# Mutating a minibinder against the protease Prp

The target was the ribosomal processing cysteine protease Prp from Pectinatus.

Target sequence: MIKITVIRNSAEKVMGLLIKGHSGTGAYGSDIVCAAVSALAQSVILSLTEHVKSKTDFDIRPGYLYLTLQDQPTEITEAVFSVALLGFREIKRNNPKNVTISNSRG

Starting binder: GRRRRRSEDEDLGEEILEAIIAFFEAAIRIVRLRLPDADDALVSFREFFRRLGREVLRKLARKYGLDPDEAEEAIRRFLRVI

In silico complex, binder last:
């Protein structure tokens, strides 16, 4: 099970991501799903840090990814997160037993 | 010649389109690093990201009012990179 939590502020803008879980089952399909989720999440971090150059705080470990903006969201950071969220929703639609997506107030 | 008026929203939209293309480029590289011996999986990821990226790029172009011809050219460039 991969649990994706979208962290939002009081204006409903995305402030970050918390992703927990791993392919501990060893199932063939689970490895691919974990790789897709990880690729999207790490691409958010790379896009924000290297391309957009937003101030971010992040921690990546096996089965754990955490990312938060250190400044207010912008239209550009919202666009980057929205790409990842569309990707997460598509992965969940095709793998509903392996992925959950929820929101929290950060 | 033909001179198109550009708003600040259109300039922002083009910057975002380029960032999103770079985002999907990075995503494919990360999948390749994590699954180096999974060629069939990589084909599936490439097709998934192509479909997703095309959908995203079209939505962004509409949102920021980009020239449809330039938006389709950006999408074509994206599909070549992926």

All structures and binding effects described here were computed, and would need experiments to confirm them.

## Trial 1: I30P/R51P/Y64A

With I30P/R51P/Y64A, the binder was expected to bind less tightly than the starting sequence, which remained the working design. Neither could be placed reliably on the target, so their contacts could not be compared. Binder I30 sat in helix 1, and R51 and Y64 in helix 2. Proline lacks the backbone amide hydrogen that a helix relies on, so both helices may have been disrupted.

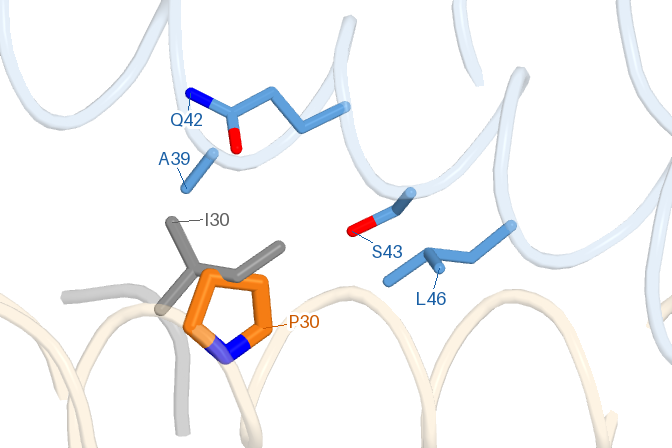
Binder I30P is shown with target A39, Q42, S43 and L46, with the old side chain gray, the new one orange and target residues blue. Throughout, dashed lines are the polar contacts of just the one model drawn; some don't hold up in repeat predictions, and the text doesn't count them.

## Trial 2: I20Y/A41F

Against the target, the I20Y/A41F form was predicted to perform worse than the working design and was dropped. Each binder helix received a bulky aromatic ring, at position 20 in the first and 41 in the second. Such rings need room, but the binding geometry was too uncertain to show any crowding.

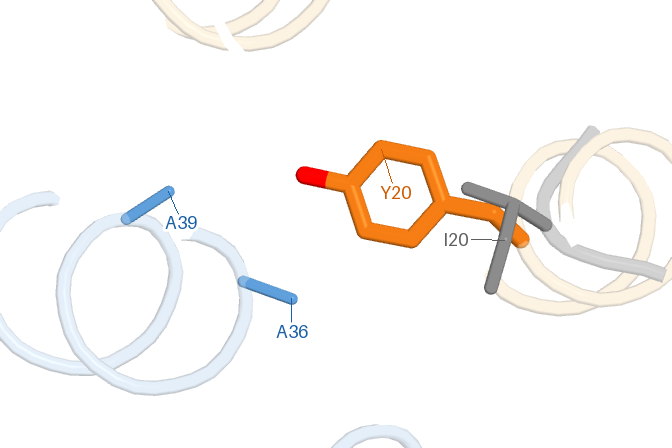
Binder I20Y is shown with target A36 and A39, with the old binder laid onto the new pose.

## Trial 3: F49Q

The sequence containing F49Q was modelled as binding more loosely and was set aside. This lone mutation made a hydrophobic position in binder helix 2 polar. It may have cost nonpolar packing, either within the binder or against the target, though no dependable contacts were available to test the idea.

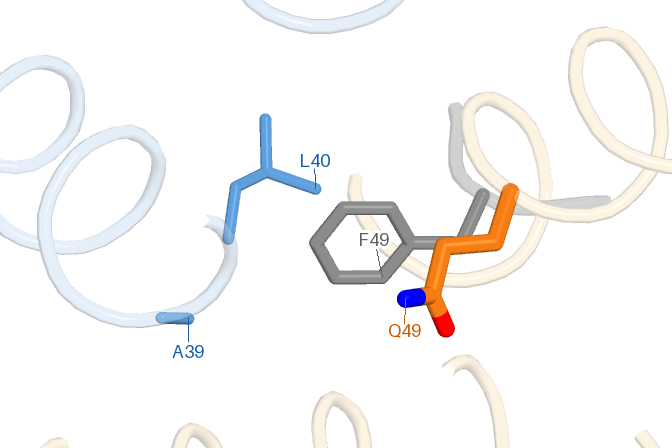
Binder F49Q is shown with target A39 and L40.

## Trial 4: D11L/F23A/Y64H

The computed outcome of D11L/F23A/Y64H was a loss of binding, so the working design stood. Binder helix 1 gave up a charge at position 11 and a ring at 23, while helix 2 took a smaller ring at 64. With the complex still poorly defined, the loss could not be traced to any one change.

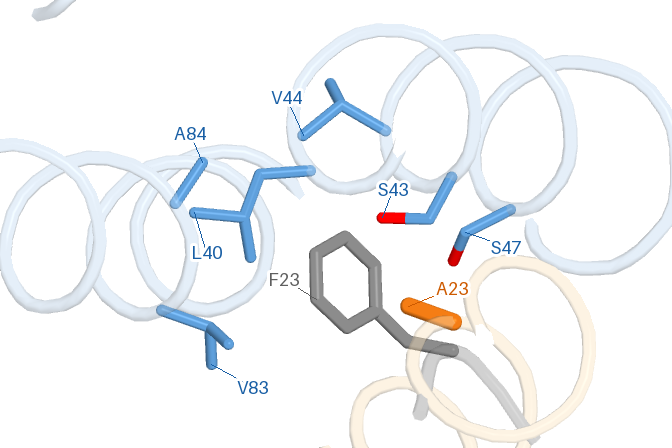
Binder F23A is shown with target L40, S43, V44, S47, V83 and A84.

## Trial 5: L12M/F23W

Once L12M/F23W was introduced, predicted binding became weaker, and the pair was discarded. Both mutations kept their sites in binder helix 1 hydrophobic, but methionine is more flexible than leucine and tryptophan is larger than phenylalanine. Shape may therefore have mattered, an inference from chemistry alone because the binder's placement remained uncertain.

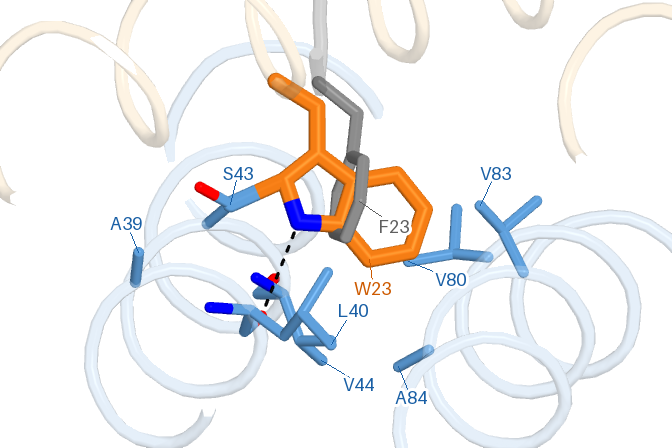
Binder F23W is shown with target A39, L40, S43, V44, V80, V83 and A84.

## Trial 6: F23W/A27T/F45I

The set F23W/A27T/F45I underperformed the working design in the predictions and was not kept. Tryptophan at binder position 23 now came with a beta-branched residue in each helix, a type that tends to suit helices less well than alanine. All three variants replacing F23 had fared worse, but none isolated that change or gave a trustworthy interface.

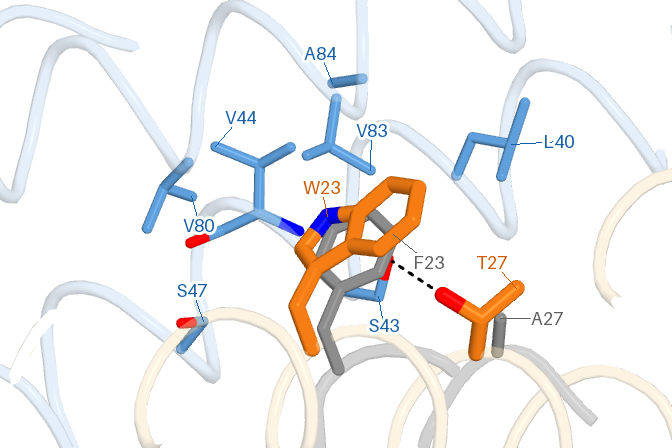
Binder F23W and A27T are shown with target L40, S43, V44, S47, V80, V83 and A84.

## Trial 7: A27Q/A41V

With A27Q/A41V, the binder was expected to hold the target less tightly, so both alanines stayed. The mutations enlarged a small side chain in each binder helix. Alanine favors helices and lets surfaces approach closely, and either benefit might have been lost, but there were no reliable contacts to explain the result.

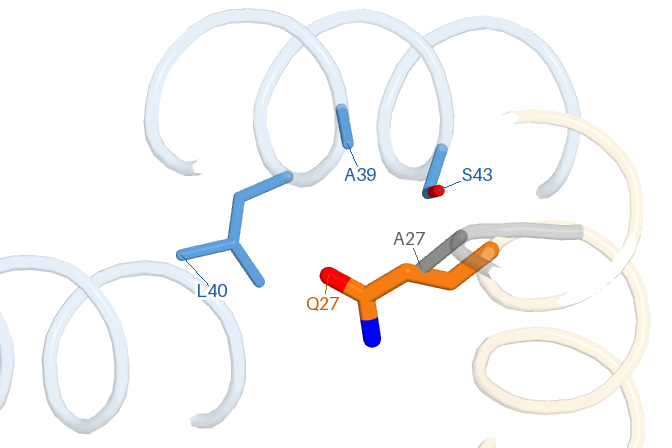
Binder A27Q is shown with target A39, L40 and S43.

## Trial 8: A19S/F48Q/Y64L

The A19S/F48Q/Y64L form was computed to perform worse against the target than the working design and was rejected. It added a hydroxyl to binder helix 1 and removed two aromatic rings from helix 2. Reduced hydrophobic packing was a plausible cause, although the binder again had no clear position on the target.

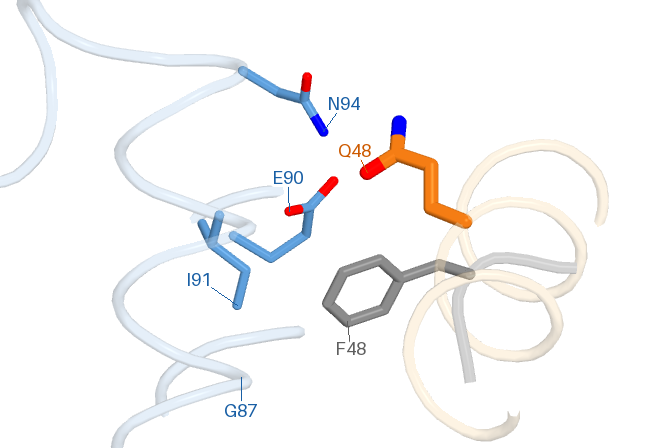
Binder F48Q is shown with target G87, E90, I91 and N94.

## Trial 9: L35A/F45A

The sequence containing L35A/F45A was predicted to bind about as tightly as the working design, which was retained. Binder L35, in the loop between the helices, and F45, in helix 2, were both trimmed to a methyl group. Since neither design had a well-defined interface, the tie said little about what these positions could contribute.

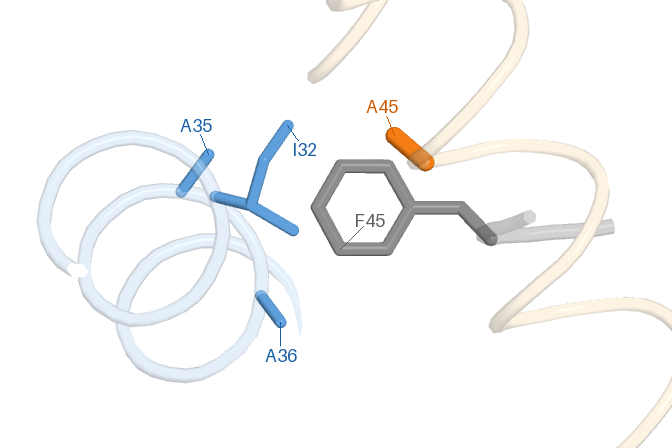
Binder F45A is shown with target I32, A35 and A36.

## Trial 10: L35F

The outcome of L35F was a predicted gain in binding, and this variant became the working design. The binder could now be placed with confidence, with F35 in its loop resting against target A35. Alanine's short side chain leaves room for a broad, flat ring, which may have helped seat the loop on the target helix. As the only mutation, L35F could take the credit.

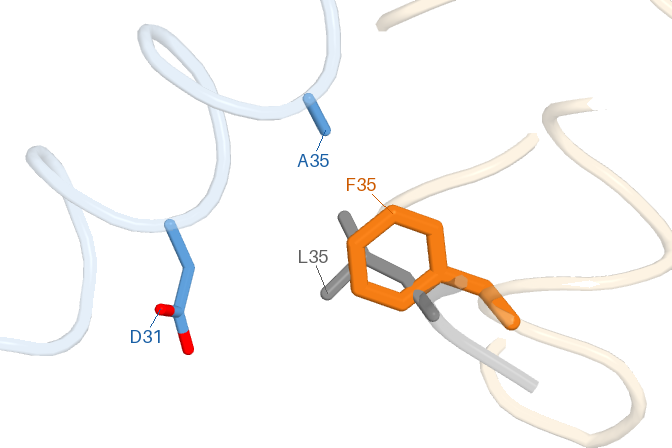
Binder L35F is shown with target D31 and A35.

## Trial 11: A27R/Y64R

Once A27R/Y64R was introduced, the design became a far weaker binder in the predictions, and neither mutation was kept. Binder A27 had made a backbone hydrogen bond with target S43, while binder Y64 had only grazed target E75. Afterward, the complex could no longer be modelled reliably.

The hydrogen bond implied a close approach at position 27, probably leaving little room for arginine. That reading fitted the earlier losses with threonine and glutamine there, although each had come with other mutations.

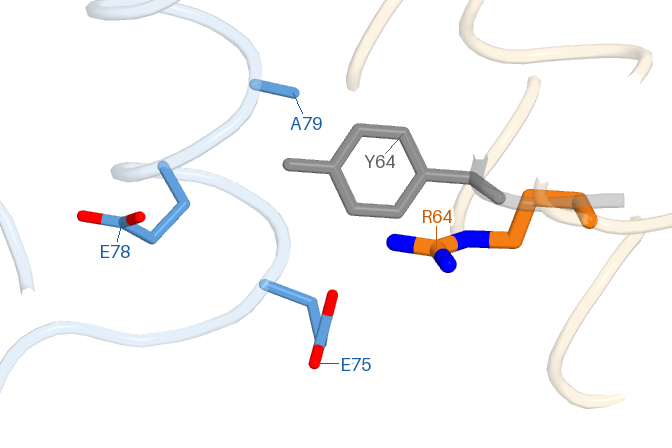
Binder Y64R is shown with target E75, E78 and A79, with the variant laid onto the earlier design's pose.

## Trial 12: A26Y/E55R/Y64H

The set A26Y/E55R/Y64H was predicted to outperform the working design by a wide margin and replaced it. In helix 1, binder A26 had lain against target S43 and L46, and tyrosine extended that contact to target S47. In helix 2, binder E55 had scarcely reached target L86, whereas R55 formed a salt bridge with target E90. Binder H64 lost the faint touch that Y64 had made with target E75.

Elsewhere, binder F23 gained packing against target V80, binder A19 lost its backbone hydrogen bond to target S47, and binder R34 stopped packing against target A35. Wider aromatic coverage and a complementary charge were both plausible sources of the gain, but the trial could not separate them.

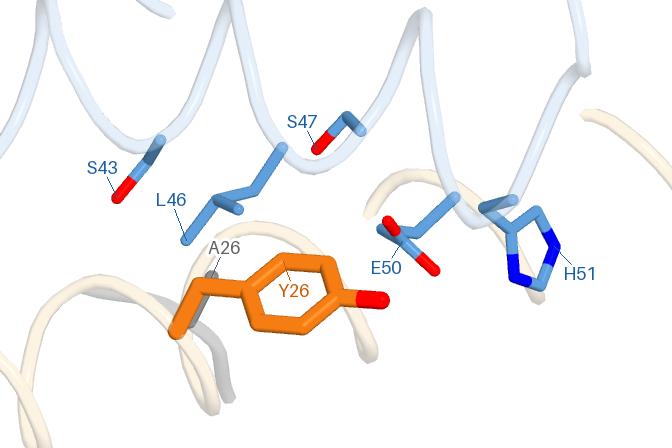
Binder A26Y is shown with target S43, L46, S47, E50 and H51.

## Trial 13: E18A/D39E

With E18A/D39E, the binder was expected to bind more tightly, and both mutations were carried forward. Binder position 18, in helix 1, only brushed target H51 before and after, and position 39, in helix 2, had no lasting target contact in either form. Binder F48 even lost its packing against target G87. These contacts did not explain the gain, though alanine may have stabilized helix 1.

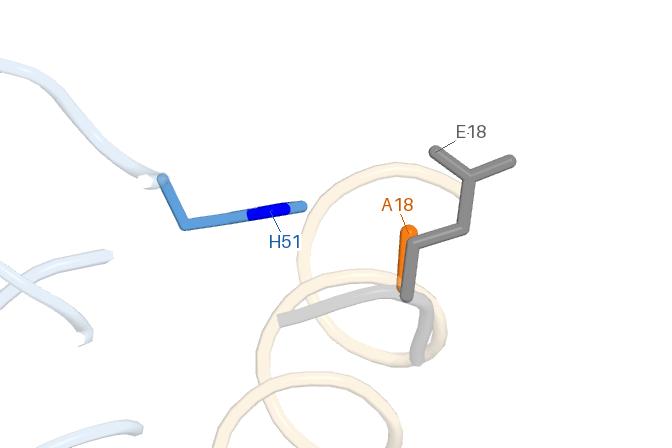
Binder E18A is shown with target H51.

## Trial 14: E8R/V56Q

Against the target, the E8R/V56Q form was predicted to perform far worse than the working design and was dropped. Binder E8, early in helix 1, had made no persistent target contact, while V56, in helix 2, had rested against target V83. The variant had no dependable binding geometry. Arginine added positive charge near the binder's arginine-rich N terminus, and glutamine made a hydrophobic contact site polar, so this trial alone could not assign the loss.

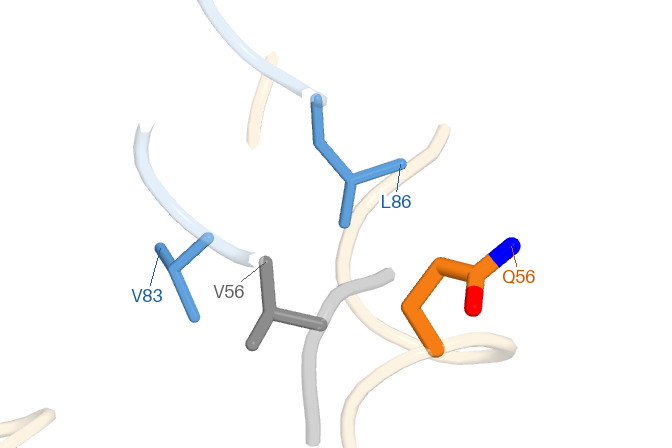
Binder V56Q is shown with target V83 and L86.

## Trial 15: A38D/V56Q

The sequence containing A38D/V56Q was modelled as binding more tightly and became the working design. Where valine had met only target V83, binder Q56 packed against target V83 and L86 and hydrogen-bonded to target S82. Glutamine seemed suited to this mixed surface, offering methylene groups for packing and an amide for the serine. In the binder loop, D38 lightly touched target Y28, whereas A38 had lacked a stable contact.

Binder I16, I20 and F23 also gained packing against target E75, A79 and S47, respectively. Binder F23 left target V80, and binder R55 no longer sat close to the like charge of target R93.

Trials 14 and 15 added V56Q to the same design with opposite results, so the accompanying mutation mattered. E8R may have been harmful, A38D helpful, or both.

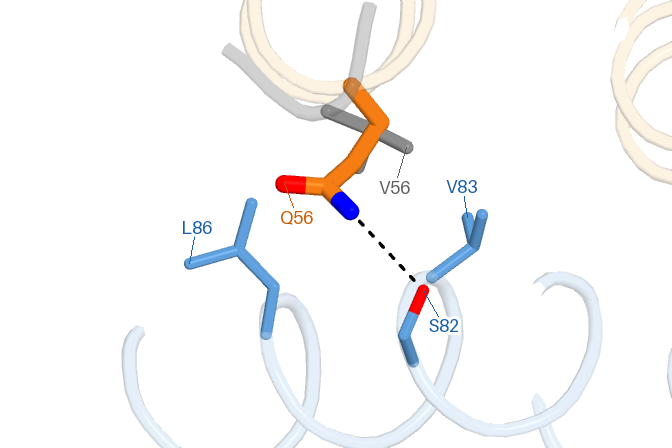
Binder V56Q is shown with target S82, V83 and L86.

## Trial 16: R34S/Q56E/K63Q

The computed outcome of R34S/Q56E/K63Q was a loss of binding, leaving the working design unchanged. Binder R34, in helix 1, had formed a salt bridge with target D31 and packed against target A35, and binder K63, in helix 2, had formed a salt bridge with target E75. Neither neutral replacement held a target contact. Binder E56 kept the hydrogen bond to target S82 and the packing against V83, but lost L86.

Packing also disappeared between binder F48 and target L40, and between binder H64 and target E75. Poorer charge pairing with the acidic target residues was a likely contributor, although no mutation was tested alone.

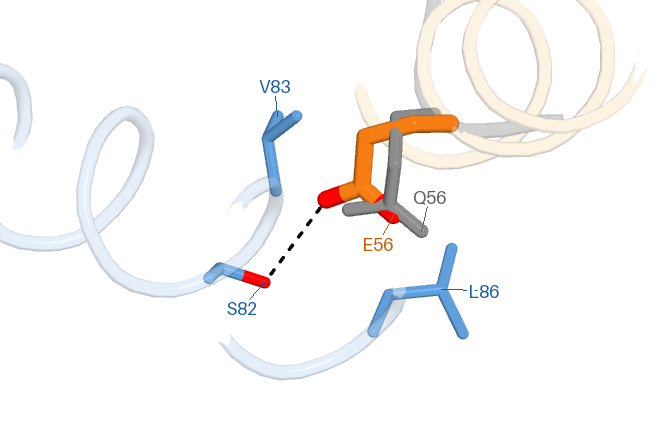
Binder Q56E is shown with target S82, V83 and L86.

## What this target wanted from a binder

The best design came from trial 15. It carried E18A/A26Y/L35F/A38D/D39E/E55R/V56Q/Y64H and was predicted to bind far better than the start.

Final binder: GRRRRRSEDEDLGEEILAAIIAFFEYAIRIVRLRFPDDEDALVSFREFFRRLGRRQLRKLARKHGLDPDEAEEAIRRFLRVI

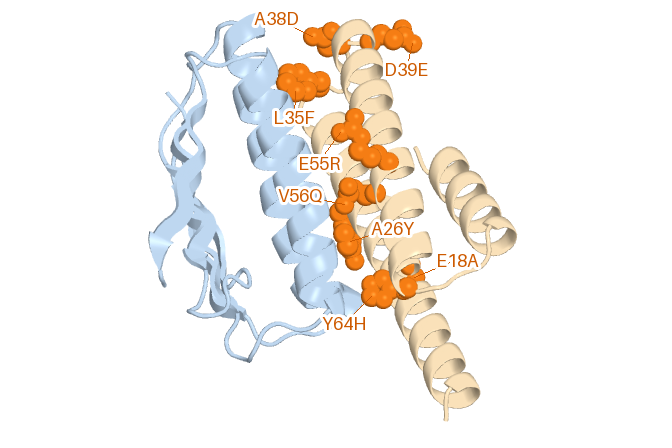
The whole final complex is shown with the target pale blue, the binder pale orange and side chains that differ from the start as orange spheres.

The predictions favored a broad hydrophobic face with aromatic side chains at its center. Binder F23 lay against target L40, S43, V44, S47, V83 and A84, and binder Y26 covered target S43, L46 and S47. Binder F35 and F45 both met target I32 and A35, while binder F48 reached target L40, G87, E90 and I91. Nonpolar side chains at binder positions 12, 16, 20, 22, 24, 30, 52 and 60 extended this face. Of the retained mutations, only L35F was tested alone.

Around that face, the models favored positive charges at binder positions 34 and 63, opposite target D31 and E75, and glutamine at 56 beside target S82, in the company of binder D38. Binder R55 ended up packing against target L86, without its earlier salt bridge, and binder H64 against target E75.

Mostly on the evidence of combined mutations, the predictions argued against putting proline in the binder's helices, replacing F23, enlarging A27, making F48 or F49 polar, placing arginine at position 8, or removing the positive charges at 34 and 63.